Biochemist: How can a small helical binder grip an exposed sheet where charged, polar and aromatic side chains lie together, and burying one can strip water from another? The target is a DUF402 domain-containing protein from Chloroflexota.

Its sequence is: MSASYLTVRKILPDGNEAMRYQGRVLERTARSVTIEAFFARPEVRLPYVTFRTGDRLIEHFYTDRWYNIFELYDVSGGHLKGWYCNIARPAVIDATSILWFDLALDVWVSPAGDVIVLDEDEFVALALDAATQQAARAAVAELRARVERGDAPFAIVIG

The starting minibinder is: MDKEFFEKSFKIFEEAFEELGGDLEAAQEEAFKRGIAKGYDEEDIDRAVNLIYNIMFYYLNYVLR

Structural biologist: It has to cover nonpolar surface while leaving polar groups with partners. All structures and binding effects here are computed rather than measured, and may be mistaken.

Biochemist: What does Phe57His do, in the binder's third helix?

Structural biologist: Predicted affinity falls. Neither this variant nor the start docks convincingly, so contacts cannot say why. The start remains the working design.

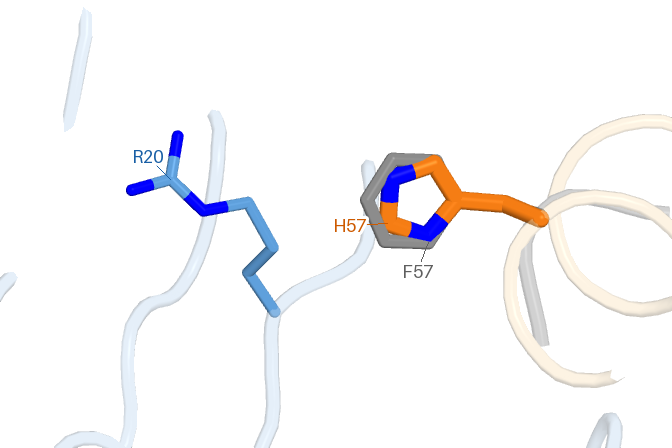
Phe57His near target Arg20, with the old side chain gray, the new one orange and the target's residues blue. These views use one predicted model apiece and draw its polar contacts as dashes; a bond that most other predictions lack is treated as absent in the text.

Biochemist: And Asn50Leu/Ile52Val, in the same helix?

Structural biologist: Predicted affinity rises sharply, and this becomes the working design. A credible complex appears, with binder Leu50 against target Tyr5, Gln22 and Arg24, while Val52 makes no lasting contact. Leucine is easier to bury than asparagine and plausibly anchors the helix, though neither edit is tested alone.

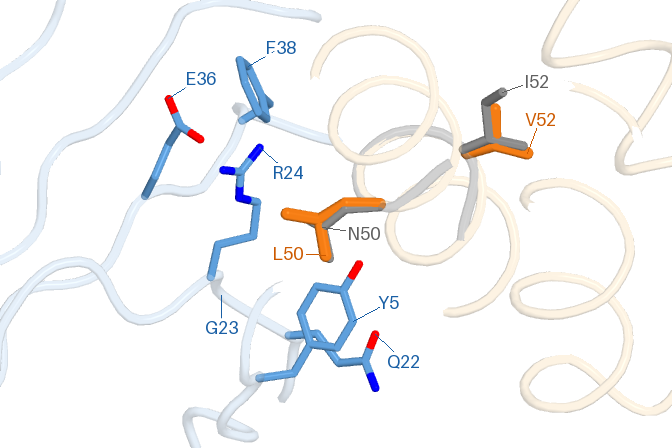
Asn50Leu/Ile52Val with target Tyr5, Gln22, Arg24, Glu36 and Phe38.

Biochemist: What about Glu42Asp/Glu43Asp/Arg47Met/Leu50Phe, also in helix three?

Structural biologist: Predicted affinity decreases steeply, and the docking becomes uncertain. Binder Glu42 only grazes the target, but Glu43 and Arg47 form salt bridges with target Arg24 and Glu36, respectively. Shortening one partner, neutralizing the other or crowding position 50 could each be responsible.

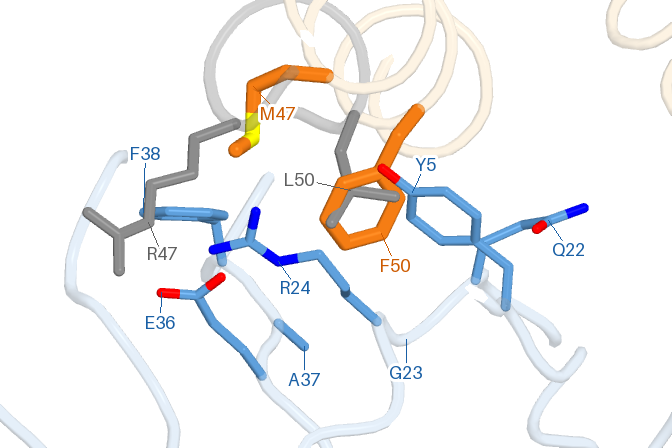
Leu50Phe/Arg47Met with target Tyr5, Gln22, Arg24, Glu36 and Phe38.

Biochemist: How does Glu25Asp fare, in helix two?

Structural biologist: Predicted affinity holds about level, so the edit is not kept. The shorter acid brushes target Gln22, where glutamate has no stable contact, while binder Arg47 and Leu50 lose their packing against target Arg24.

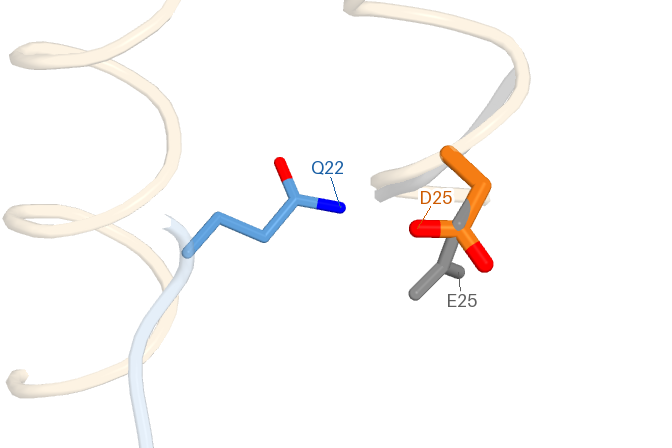
Glu25Asp beside target Gln22.

Biochemist: And Gln28Asn/Arg47Gln, across helices two and three?

Structural biologist: Predicted affinity decreases. Binder residue 28 loses its hydrogen bond to target Gln22, probably for lack of reach. Residue 47 still lies against target Phe38 but trades its salt bridge with Glu36 for a hydrogen bond. New contacts elsewhere apparently do not compensate.

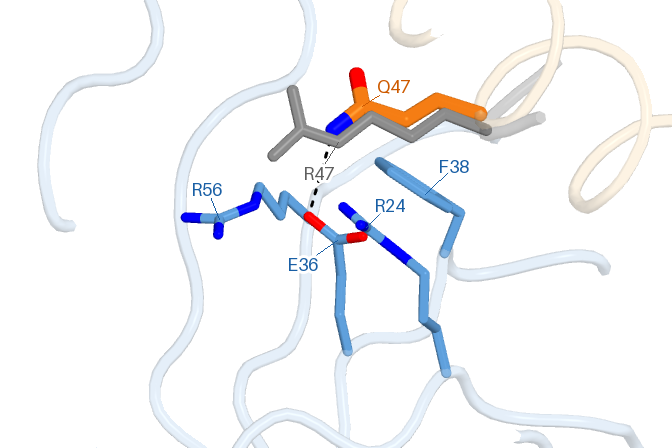
Arg47Gln among target Arg24, Glu36, Phe38 and Arg56.

Biochemist: What happens with Asp46Ile, in helix three?

Structural biologist: There is a large increase in predicted affinity, and the edit is kept. Aspartate hydrogen-bonds to target Tyr5 and pairs with Arg24; isoleucine gives up both bonds and rests against that arginine. Binder Leu51 and Asn54 also gain packing against target Gly54 and Gln22, respectively. Aspartate's bonds may not repay the cost of shedding its water, while isoleucine may seat the helix better.

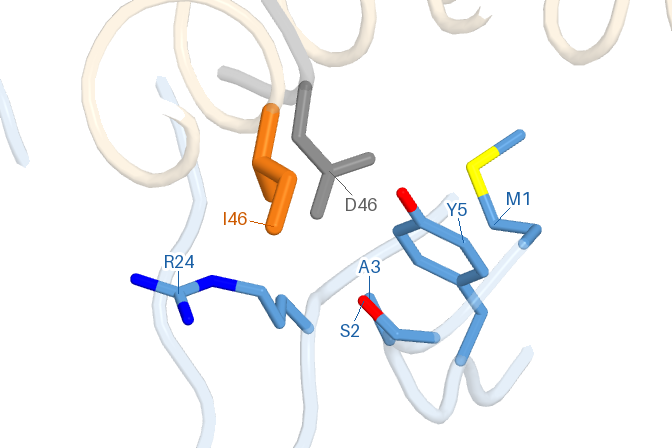
Asp46Ile with target Met1, Ser2, Ala3, Tyr5 and Arg24.

Biochemist: And Ile55Tyr, farther along that helix?

Structural biologist: Predicted affinity falls. Both side chains sit against target Ala40, so the contacts offer no clear explanation; the larger ring finds no additional partner.

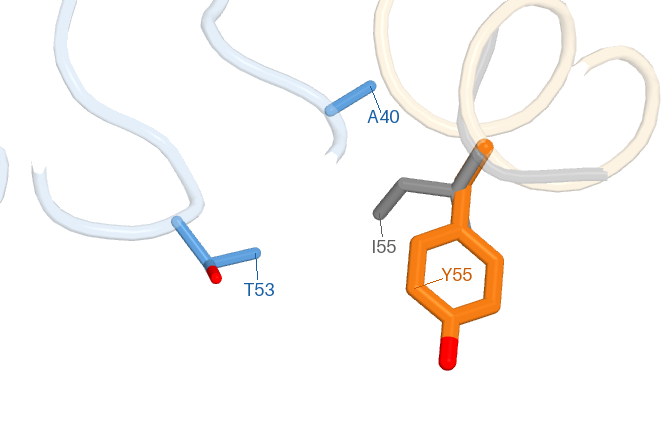
Ile55Tyr near target Ala40 and Thr53.

Biochemist: What of Glu42Asp/Asn54Lys/Tyr58Gln/Tyr62Phe, spanning helix three?

Structural biologist: Predicted affinity falls a long way, leaving no reliable complex. In the working design, Asn54 and Tyr62 hydrogen-bond to the target backbone at Gln22 and Arg20, and Tyr58 covers target Arg41 and Pro42. The edits remove the amide, hydroxyl and ring involved, but their separate costs are unknown.

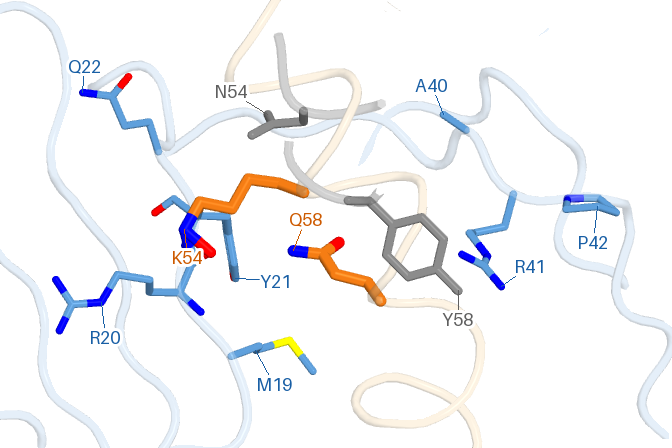
Asn54Lys/Tyr58Gln with target Met19 through Gln22 and Ala40 through Pro42.

Biochemist: How about Gln28Phe, in helix two?

Structural biologist: It brings a large decrease in predicted affinity. The ring reaches target Tyr5 but cannot replace the hydrogen bond to target Gln22, and binder Asn54 loses its packing there too. This suggests that the polar link matters more than added nonpolar surface.

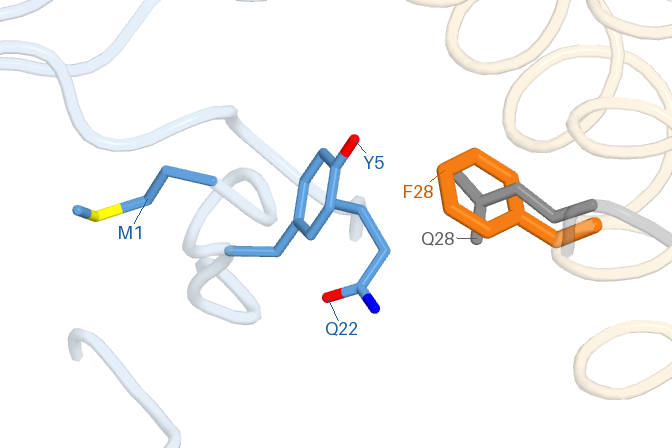
Gln28Phe with target Met1, Tyr5 and Gln22.

Biochemist: And Met1Ser/Phe32Leu/Glu43Ala/Ile46Arg?

Structural biologist: Predicted affinity decreases greatly, and the binder has no dependable placement. Its terminal Met1 only skims the target, and Phe32 in helix two touches the target's own Met1. The likelier trouble is at target Arg24, which loses its acidic partner and faces another positive charge, though the four edits are not separated.

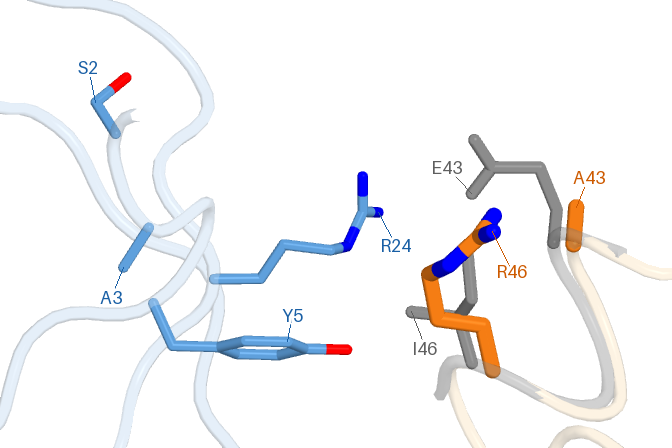
Ile46Arg/Glu43Ala with target Ser2, Ala3, Tyr5 and Arg24.

Biochemist: What does Glu25Asp/Tyr53Trp/Met56Phe/Phe57His do?

Structural biologist: Predicted affinity increases, and all four join the working design. In helix three, Trp53 and His57 lie against target Gln22 and Arg20, like their predecessors, and residue 56 still has no consistent partner. Binder Asp25 grazes target Gln22. Tryptophan's broader ring may help, but it cannot be singled out. His57 is unfavorable in the starting design, so it either depends on context or is carried by the other edits.

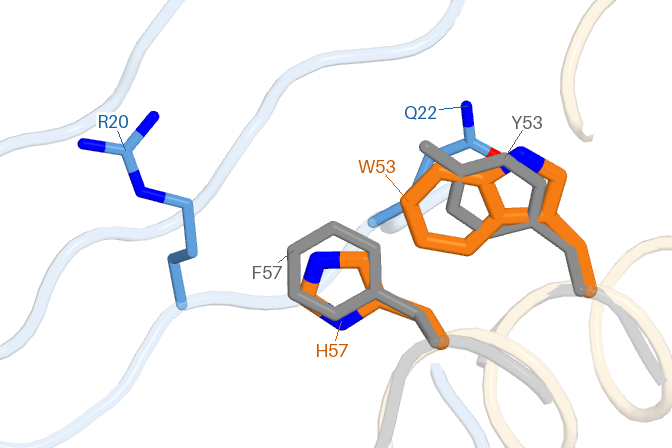
Tyr53Trp/Phe57His beside target Arg20 and Gln22.

Biochemist: And Phe32Lys/Trp53Ile?

Structural biologist: Here predicted affinity falls. Binder residue 32 lets go of target Met1, residue 53 scarcely reaches target Gln22, and His57 loses its packing against target Arg20. Despite new contacts elsewhere, removing both rings seems to sacrifice useful coverage.

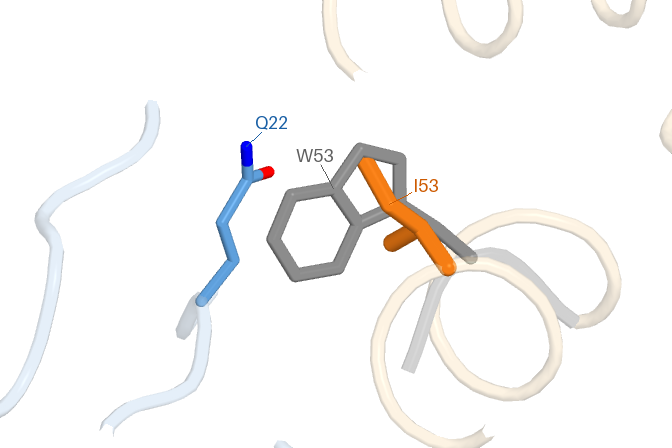
Trp53Ile next to target Gln22.

Biochemist: What about Asp44Glu, early in helix three?

Structural biologist: Predicted affinity is essentially unchanged, and Asp44 stays. Neither acid engages the target steadily, and the charge is the same.

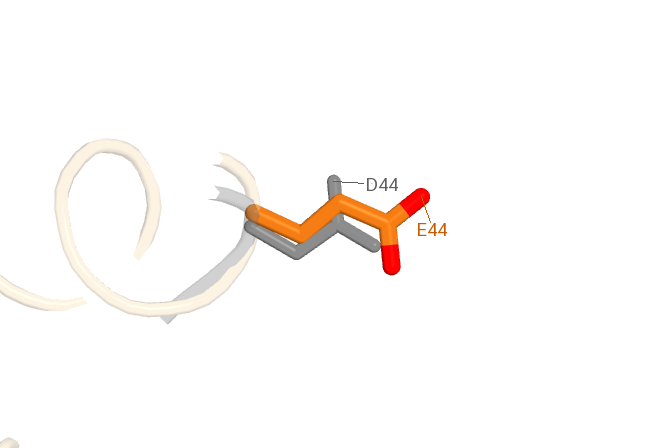
Asp44Glu, with no target residue close enough to draw.

Biochemist: How does Met1Val/His57Gln fare?

Structural biologist: Predicted affinity decreases. In the working design, Met1 now rests against target Phe38 and makes a backbone hydrogen bond with target Val75; valine merely brushes Val75. Glutamine likewise keeps little of histidine's contact with target Arg20. Either loss could matter.

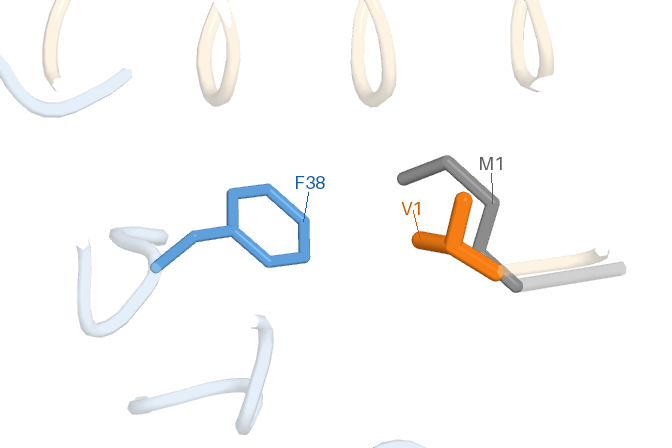
Met1Val near target Phe38.

Biochemist: And Phe5Leu, in helix one?

Structural biologist: Predicted affinity rises, so the edit is carried forward. Neither residue holds a contact with the target, which leaves the gain unexplained. An adjustment in the binder's own packing is one possibility.

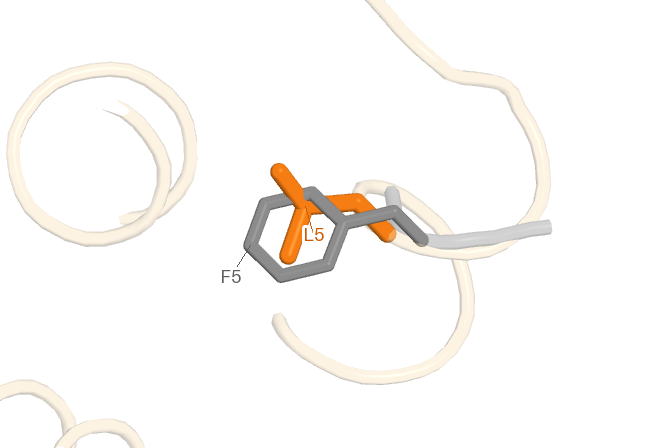
Phe5Leu, with no target residue near enough to show.

Biochemist: What happens with Arg47Tyr?

Structural biologist: Predicted affinity falls sharply, and no trustworthy docking remains. Arginine lies against target Phe38 and pairs with Glu36, despite the nearby positive charges of target Arg24 and Arg56. Tyrosine cannot form that salt bridge. Every variant replacing this arginine fares worse, which suggests that the pairing outweighs the repulsion.

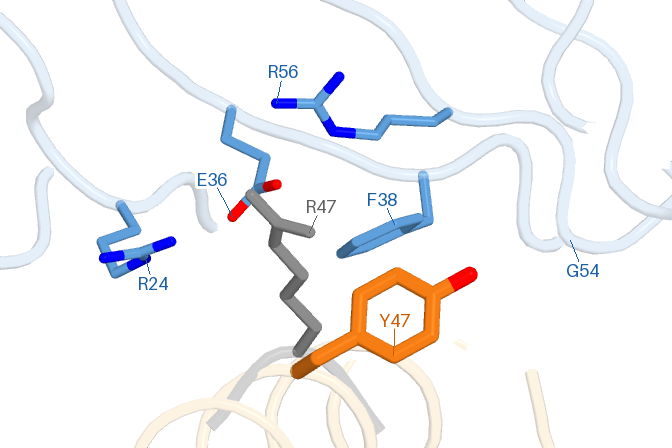
Arg47Tyr among target Arg24, Glu36, Phe38, Gly54 and Arg56.

Biochemist: Which design is best overall?

Structural biologist: The one carrying Phe5Leu/Glu25Asp/Asp46Ile/Asn50Leu/Ile52Val/Tyr53Trp/Met56Phe/Phe57His. Its predicted affinity is far above the start's, and its interface is modelled with confidence.

Its sequence is: MDKELFEKSFKIFEEAFEELGGDLDAAQEEAFKRGIAKGYDEEDIIRAVLLVWNIFHYYLNYVLR

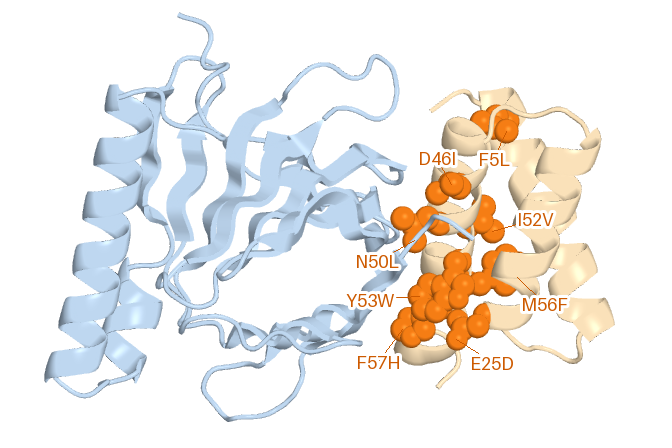
The final complex, with the target pale blue, the binder pale orange and side chains that differ from the start as orange spheres.

Biochemist: So what does this target want from a binder?

Structural biologist: The predictions favor a helix with an aliphatic center: Ile46 against target Arg24, Leu50 against Tyr5, Gln22 and Phe38, and Leu51 and Ile55 around Ala40. Around that center they favor long, matched polar side chains, with binder Glu43 paired to target Arg24, Arg47 to Glu36, and Gln28, from the neighboring helix, to Gln22.

Farther along, binder Asn54 and Tyr62 hydrogen-bond to the target backbone, while rings at 53, 57 and 58 cover target Gln22, Arg20, and Arg41 with Pro42. Binder Met1 adds a hold on target Phe38 and Val75. Support for these positions, and for Glu43 and Leu50, comes from modelled contacts and combined edits, so it is less specific.

On the binder, the predictions disfavor charge at 46, losing arginine at 47, phenylalanine at 28 and tyrosine at 55. Replacing a polar contact with nonpolar surface is favored at 46 and disfavored at 28, so each polar contact needs judging in its own surroundings.